User: The target is a bacterial DUF5615 domain-containing protein: MKIYADENIERSIVEGLRRRRIEVISARELGYHGKSDEFHIKKASELKAVILTHDVDFIKMAQEAKANHCGIIFSHPKNVTIGQCIRDVELIVSILTDEDMQNHIEFL

The starting nanobody, numbered sequentially rather than by an antibody scheme, is: QVQLQESGGGLVQPGGSLRLSCAASGSSISGLQLGWYRQPPGKQREWVATISRFGYLYYADSVKGRFAISRDNAKNTVYLQMNDLKPEDTAVYYCNAWGRGIDSWGQGTQVTVSS

The two are predicted to dock like this:
Amino acid sequence: MKIYADENIERSIVEGLRRRRIEVISARELGYHGKSDEFHIKKASELKAVILTHDVDFIKMAQEAKANHCGIIFSHPKNVTIGQCIRDVELIVSILTDEDMQNHIEFL
Amino acid sequence: QVQLQESGGGLVQPGGSLRLSCAASGSSISGLQLGWYRQPPGKQREWVATISRFGYLYYADSVKGRFAISRDNAKNTVYLQMNDLKPEDTAVYYCNAWGRGIDSWGQGTQVTVSS
């Protein structure tokens, strides 16, 4: 499972996931500042990657646009600490397949 | 492998309350992500509420503060408590269980909020 971290995902989450041998593509590292949620969904789909985001607007966009996507993992910063987010994503990668994630939203 | 059946829908006046139940059979809902969705007349299905596999609760802005999602793993059942109901809450309500090769939907229960 390949992860596309949107620009708002903390650097320490990206690094922590990589230390756990998870492939992470960082929108921040690619210089995608100020891009729309639509841009990120399209880019992640082209990369065949699951989106990791803090932005609840991805939920609305995925449902309203009916656009196909490779999956979305949503983490609310008030509910899930950086360390917990890393552990929860590691678990998701271990128990769910790319097929499971197709067009689904996993809440942390 | 999980079959879901919603119940508890009906006709209610504005300001009223209903409690929806979603009984699961075939397999345990423990460890799954559980949710409620609704389809208003002539509109597409929309998300209402979710319990994450980690136990966190999420609500659509339109229902926050009025609806409460819960589960009882011993009864293998998901609930949606709906308070202060409004005409725009009129819809067919569906429950969903998702995770580890499971993506199961119930057949829905009608909720009508009308004078």
């Amino acid at each position: 499972m390949k992860i596309y971290a949107d620009e708002n995902i903390e650097r320490s989450i990206v690094e922590g996931l990589r230390r756990r041998r998870i492939e992470v593509i960082s929108a921040r590292e690619l210089g995608y500042h100020g891009k729309s949620d639509e841009f990120h969904i399209k880019k992640a789909s082209e990369l065949k990657a699951v989106i990791l985001t803090h932005d609840v607007d991805f939920i609305k966009m995925a449902q309203e646009a009916k656009a196909n996507h490779c999956g979305i993992i949503f983490s609310h910063p008030k509910n899930v600490t950086i360390g917990q987010c890393i552990r929860d994503v590691e678990l998701i990668v271990s128990i769910l397949t790319d097929e499971d994630m197709q067009n689904h939203i996993e809440f942390l | 492998q999980v079959q879901l059946q919603e119940s508890g829908g009906g006709l209610v006046q504005p300001g009223g309350s209903l409690r929806l139940s979603c009984a699961a059979s075939g397999s345990s809902i423990s460890g799954l992500q559980l949710g409620w969705y609704r389809q208003p007349p002539g509109k597409q299905r929309e998300w209402v509420a979710t319990i994450s596999r980690f136990g966190y609760l999420y609500y659509a802005d339109s229902v926050k503060g009025r609806f409460a999602i819960s589960r009882d793993n011993a009864k293998n059942t998901v609930y949606l408590q709906m308070n202060d109901l409004k005409p725009e809450d009129t819809a067919v309500y569906y429950c969903n269980a998702w995770g580890r090769g499971i993506d199961s939907w119930g057949q829905g229960t009608q909720v009508t909020v009308s004078s």

Advisor: All structures and binding outcomes here are predicted by a model, not measured.

User: What does R100P do?

Advisor: Arg100, in the binder's CDR3, rests against target Ile95. With proline there, the design is expected to be a stronger binder and becomes the reference, on which further mutations are made. Pro100 touches both Ile95 and Leu96 of the target, although binder Arg53 loses target Ile92. A compact nonpolar ring probably suits this hydrophobic patch, and may also stiffen the loop.

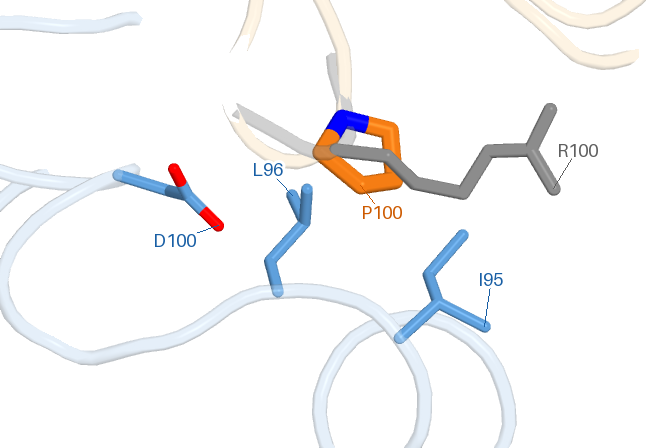
R100P beside target Ile95, Leu96 and Asp100, with the old side chain gray, the new one orange and target residues blue. These views use one predicted model apiece and draw its polar contacts as dashes; the description keeps to bonds found in a majority of the models.

User: What about D103I?

Advisor: Asp103 in CDR3 touches target His104 and hydrogen-bonds to it. Predicted binding is about the same, so the reference stays. Ile103 makes no lasting contact, and binder Trp98 loses some packing while other residues gain some. The aspartate's hydrogen bond appears dispensable.

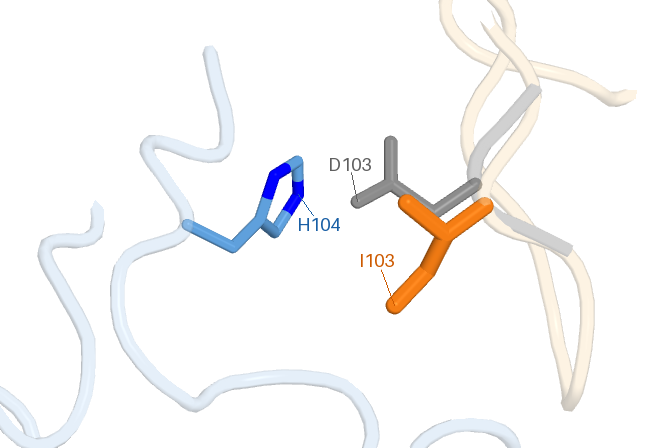
D103I beside target His104.

User: And R53G/F54L, in CDR2?

Advisor: Binder Arg53 touches target Ile95 and forms a salt bridge with Glu106, while binder Phe54 lies against target Asp88, Leu91, Ile92 and Leu108. A much weaker binder is expected. The model cannot place it reliably, so there are no new contacts to read. Losing both the charge and the aromatic ring is a plausible cause, but their shares cannot be separated.

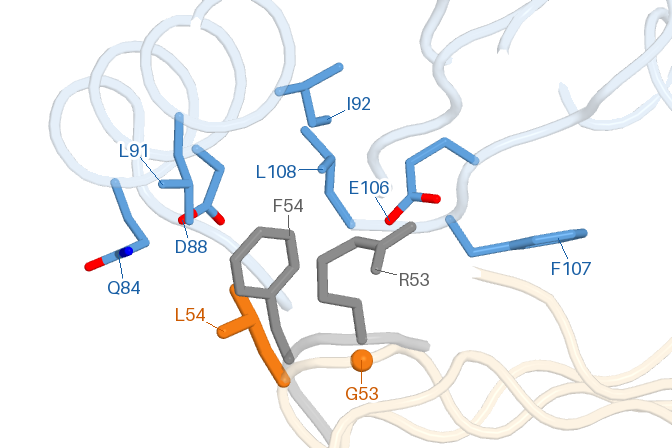
R53G/F54L with nearby target residues, including Asp88, Leu91, Ile92 and Glu106.

User: How does L57T/Y58N fare?

Advisor: In CDR2, Leu57 has no consistent contact, whereas Tyr58 touches target Phe74 and Phe107 and hydrogen-bonds to Asn79 and the Leu108 backbone. This design is expected to bind much like the reference and is not kept. Asn58 retains those contacts except the bond to target Asn79, which now pairs with the backbone of binder Thr57. The tyrosine ring seems replaceable in this combination.

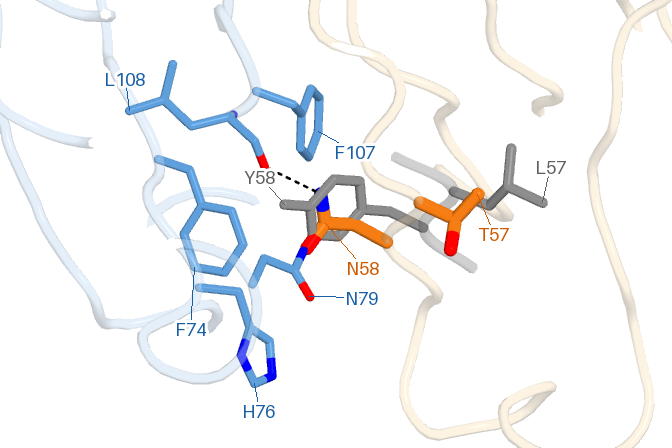
L57T/Y58N among target Phe74, His76, Asn79, Phe107 and Leu108.

User: What happens with P100I/D103N?

Advisor: Binder Pro100 sits against target Ile95 and Leu96, and binder Asp103 bonds to target His104. The pair of mutations is expected to give a weaker binder. Ile100 reaches only Ile95, Asn103 has no stable partner, and binder Trp98 loses some packing. Since removing the aspartate is tolerated in D103I, losing proline is the likelier cause, though this design does not isolate it.

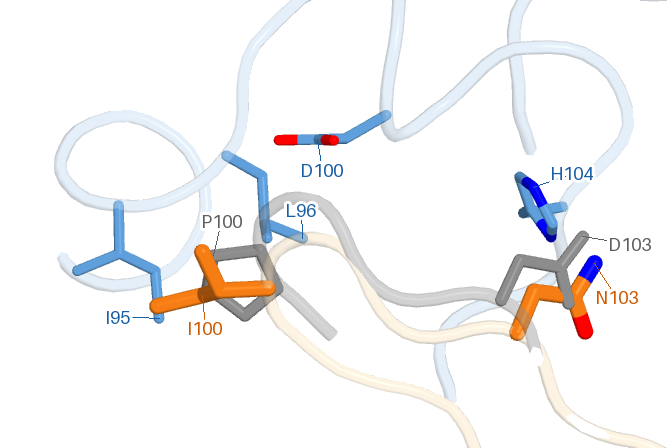
P100I/D103N with target Ile95, Leu96, Asp100 and His104.

User: What about Y58V/W98K?

Advisor: Binder Tyr58 meets target Phe74, Asn79, Phe107 and Leu108. Trp98, in CDR3, spreads over target Leu96, Met101, His104, Ile105 and Glu106 and bonds to the Asp100 backbone. Little change in binding is expected, and the reference stands. Val58 keeps only Phe107, while Lys98 keeps His104 and the backbone bond. New packing by binder Gln33, Ser52 and Tyr56 may offset the lost aromatic surface.

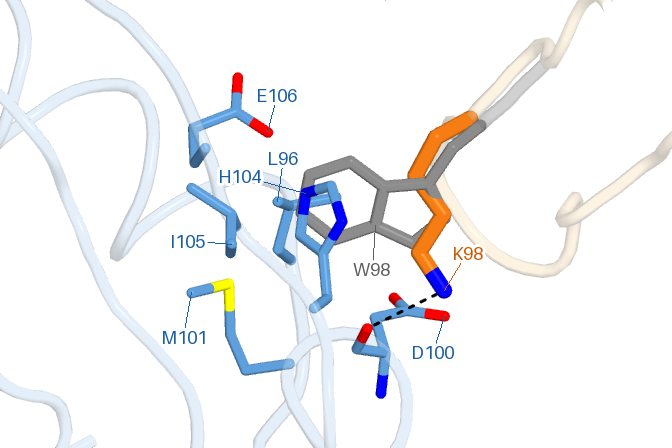
W98K with nearby target residues, including Leu96, Asp100, Met101 and His104.

User: What does R53K do?

Advisor: Binder Arg53 pairs with target Glu106 and leans on Ile95. The lysine design is expected to be a much weaker binder. Lys53 keeps the salt bridge but loses Ile95, and binder Tyr58 and Trp98 lose hydrogen bonds. Positive charge alone therefore seems insufficient; arginine's longer reach and flat guanidinium group may let it pair and pack at once.

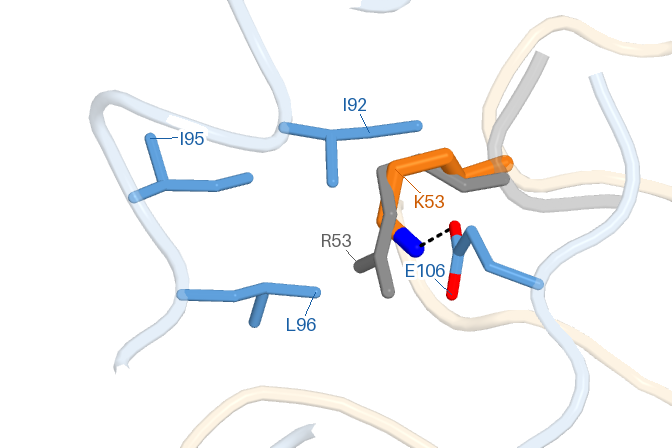
R53K near target Ile92, Ile95, Leu96 and Glu106.

User: And W98Y?

Advisor: Binder Trp98 covers the target patch around Leu96, Met101 and His104 and bonds to the Asp100 backbone. Neither a stronger nor a weaker binder is expected, so tryptophan stays. Tyr98 holds the backbone bond and His104, just as lysine does, which suggests that tryptophan's wider coverage is not essential.

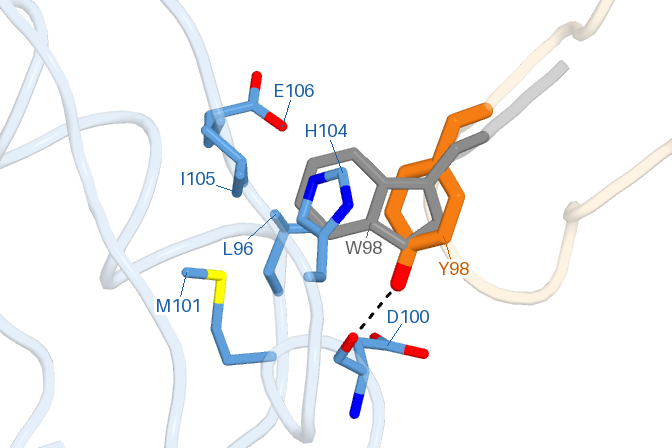
W98Y with nearby target residues, including Leu96, Asp100, Met101 and His104.

User: How does T50D compare?

Advisor: Thr50, in CDR2, lies against target Phe107. This design is expected to be a weaker binder. Asp50 still touches the ring, and the only contact lost is packing between binder Asp103 and target His104. The likely cost is partly burying a charge against a nonpolar surface.

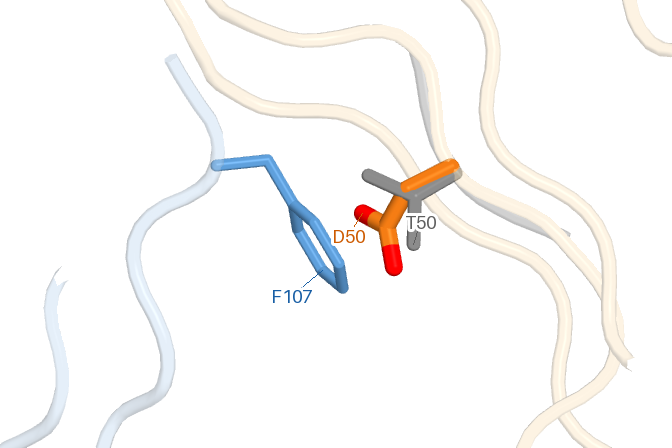
T50D beside target Phe107.

User: What about S52L?

Advisor: Ser52, also in CDR2, touches the same target Phe107. With leucine, a far weaker binder is expected, and no dependable arrangement of the complex emerges. The space may be too tight for a bulky, branched side chain, but there are no contacts to confirm that.

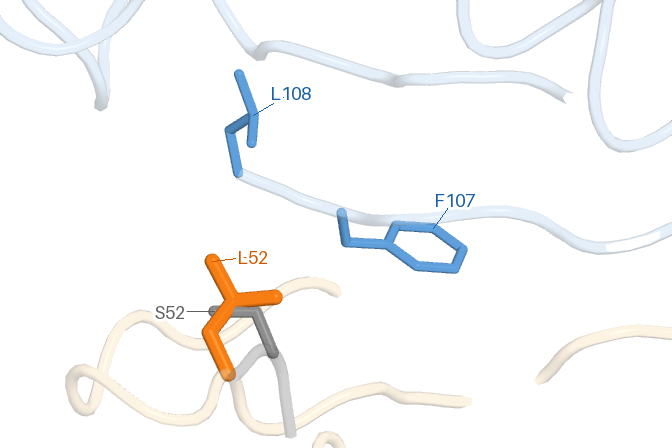
S52L beside target Phe107 and Leu108.

User: What happens with F54D?

Advisor: Binder Phe54 nestles among target Asp88, Leu91, Ile92 and Leu108. The design is expected to be a much weaker binder. Asp54 gives up that packing and sits close to the negative charge of target Asp88, while binder Arg53 loses target Ile95. Charge repulsion probably compounds the loss of hydrophobic contact.

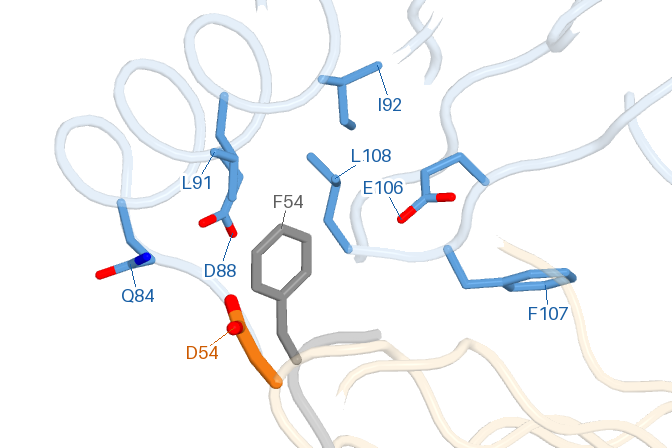
F54D with nearby target residues, including Asp88, Leu91, Ile92 and Leu108.

User: And T50R?

Advisor: Binder Thr50 contacts only target Phe107. Arginine here is expected to make a much weaker binder. Arg50 still meets the ring, but binder Tyr58 and Trp98 lose hydrogen bonds, despite some added packing elsewhere. Together with T50D, this suggests that either charge is unwelcome, and that arginine's bulk may disturb the fit further.

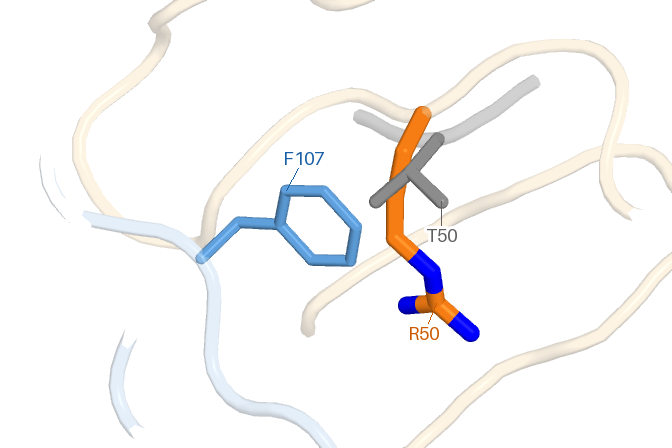
T50R beside target Phe107.

User: What does F54W do?

Advisor: Binder Phe54 contacts Asp88, Leu91 and Ile92 on a target helix, along with Leu108. Expected binding is essentially unchanged, and phenylalanine is retained. Trp54 keeps all those partners except Leu91. The site appears to accept a larger aromatic ring without rewarding it.

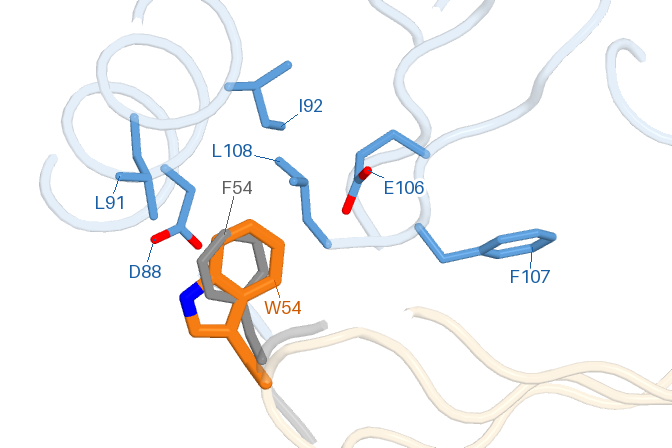
F54W with nearby target residues, including Asp88, Leu91, Ile92 and Leu108.

User: How does R53Y/Y58D fare?

Advisor: Binder Arg53 engages target Ile95 and Glu106, and binder Tyr58 engages target Phe74, Asn79, Phe107 and Leu108. The result is expected to be a far weaker binder, with no trustworthy placement on the target. Tyrosine cannot form the salt bridge, and aspartate would bring charge near the target's aromatic rings. Either or both could be responsible.

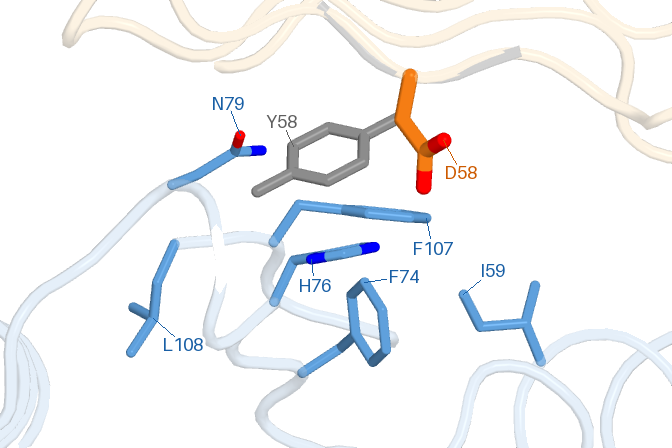
Y58D, overlaid on the reference's pose, with target residues including Phe74, Asn79, Phe107 and Leu108.

User: What about R53D?

Advisor: Binder Arg53 offers a positive charge to target Glu106 while touching Ile95. Reversing that charge is expected to yield a much weaker binder. The model finds no convincing complex. Aspartate would presumably repel Glu106 and be too short to replace arginine's packing.

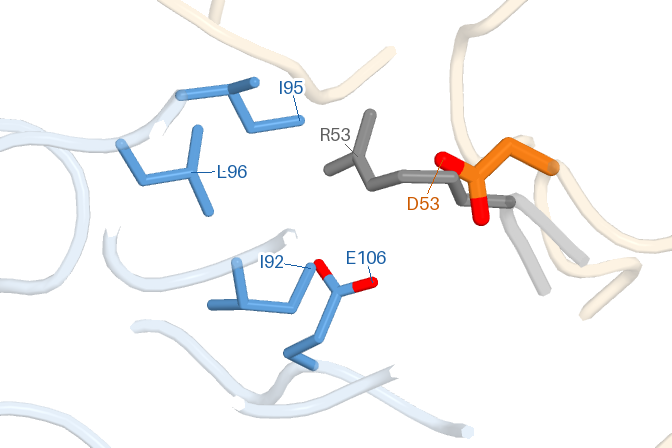
R53D, overlaid on the reference's pose, near target Ile92, Ile95, Leu96 and Glu106.

User: What happens with Y56N/D103N?

Advisor: Tyr56, in CDR2, touches target Asn79 and bonds to its backbone, while binder Asp103 bonds to target His104. This design is expected to be a stronger binder and becomes the reference, with Pro100 carried along. Asn56 touches target Leu108 and hydrogen-bonds to its backbone, and binder Ser52 and Tyr58 also gain packing there. Asn103 has no regular partner, and binder Tyr58 and Trp98 lose some contacts. A closer fit around Leu108, at the end of the target chain, may explain the gain, but neither mutation is tested alone.

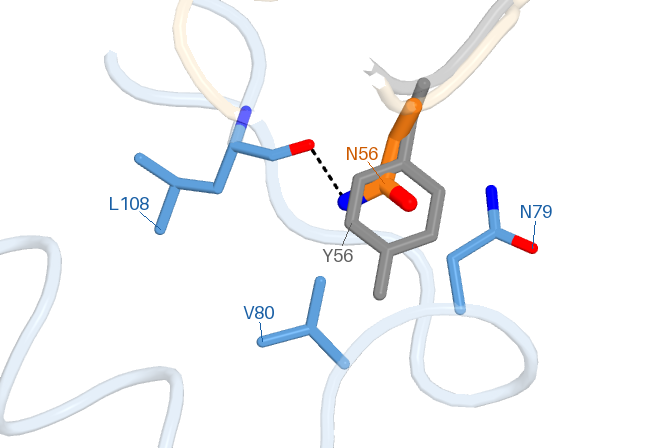
Y56N near target Asn79, Val80 and Leu108.

User: And G99A?

Advisor: Gly99, in CDR3, only grazes target Leu96 and Asp100. A stronger binder is expected, making this the new reference. Ala99 has no persistent target contact, so direct packing does not explain the result. Elsewhere, binder Trp47, Tyr58 and Trp98 pick up target Val56, Ser75 and Leu96 respectively, while CDR3 loses hydrogen bonds to target Asp100 and His104. Alanine is less flexible than glycine and may steady the loop in a useful shape.

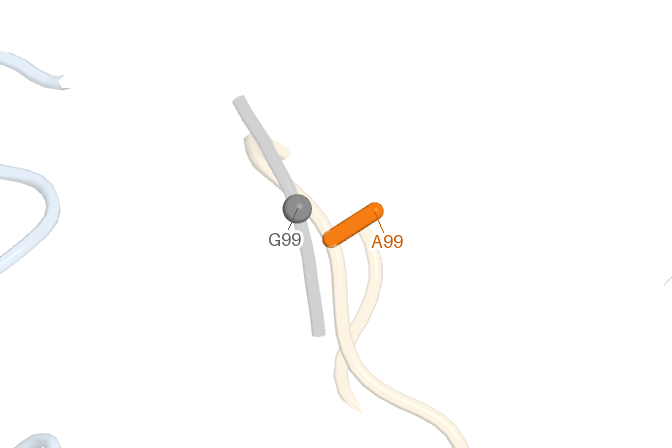
G99A, with no target residue near enough to be drawn.

User: What does L57Y do?

Advisor: In the current reference, binder Leu57 hydrogen-bonds through its backbone to target Asn79. Binding is expected to stay about level, so the reference holds. Tyr57 makes the same bond, and the side chain probably matters little because the contact comes from the main chain.

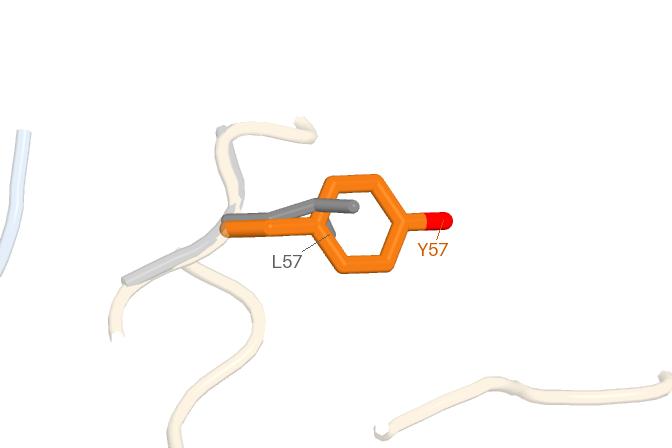
L57Y, with no target residue near enough to be drawn.

User: Which design is best overall, and what does this target want from a binder?

Advisor: The best carries Y56N/G99A/R100P/D103N. Its interface is confidently predicted, and it is expected to be a much stronger binder than the starting nanobody. Its sequence is: QVQLQESGGGLVQPGGSLRLSCAASGSSISGLQLGWYRQPPGKQREWVATISRFGNLYYADSVKGRFAISRDNAKNTVYLQMNDLKPEDTAVYYCNAWAPGINSWGQGTQVTVSS

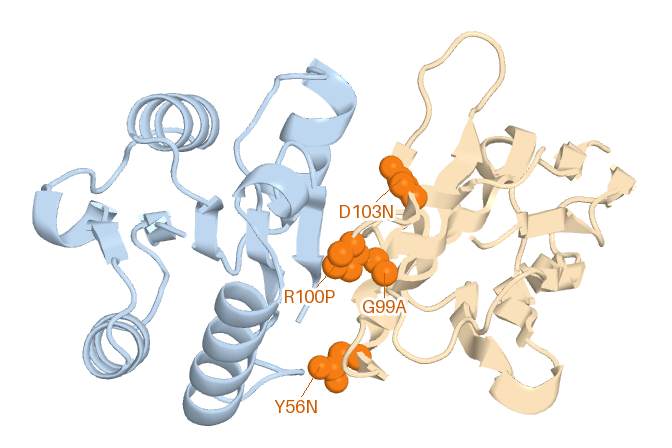
The whole final complex, with the target pale blue, the binder pale orange and side chains that differ from the start as orange spheres.

The predictions favor a binder that fits closely around target Phe107 and Leu108, chiefly through CDR2. They prefer small, uncharged side chains at binder positions 50 and 52, arginine at 53 to pair with target Glu106 and reach the nearby helix, and an aromatic ring at 54. Binder Asn56 and Tyr58 add packing and hydrogen bonds to target Leu108. Binder Gln33 in CDR1 bonds to the target's strand backbone, and framework Trp47 lies on target Val56, Ile59 and Phe107, though neither is tested by mutation.

In CDR3, the predictions favor Ala99 and Pro100, plausibly for a firmer loop beside target Leu96. Binder positions 57, 98 and 103 tolerate the replacements tried, and 58 accepts asparagine or valine in the combinations seen. The changes they disfavor are charge at 50, bulk at 52, an acidic residue at 54, and replacing Arg53, even with lysine.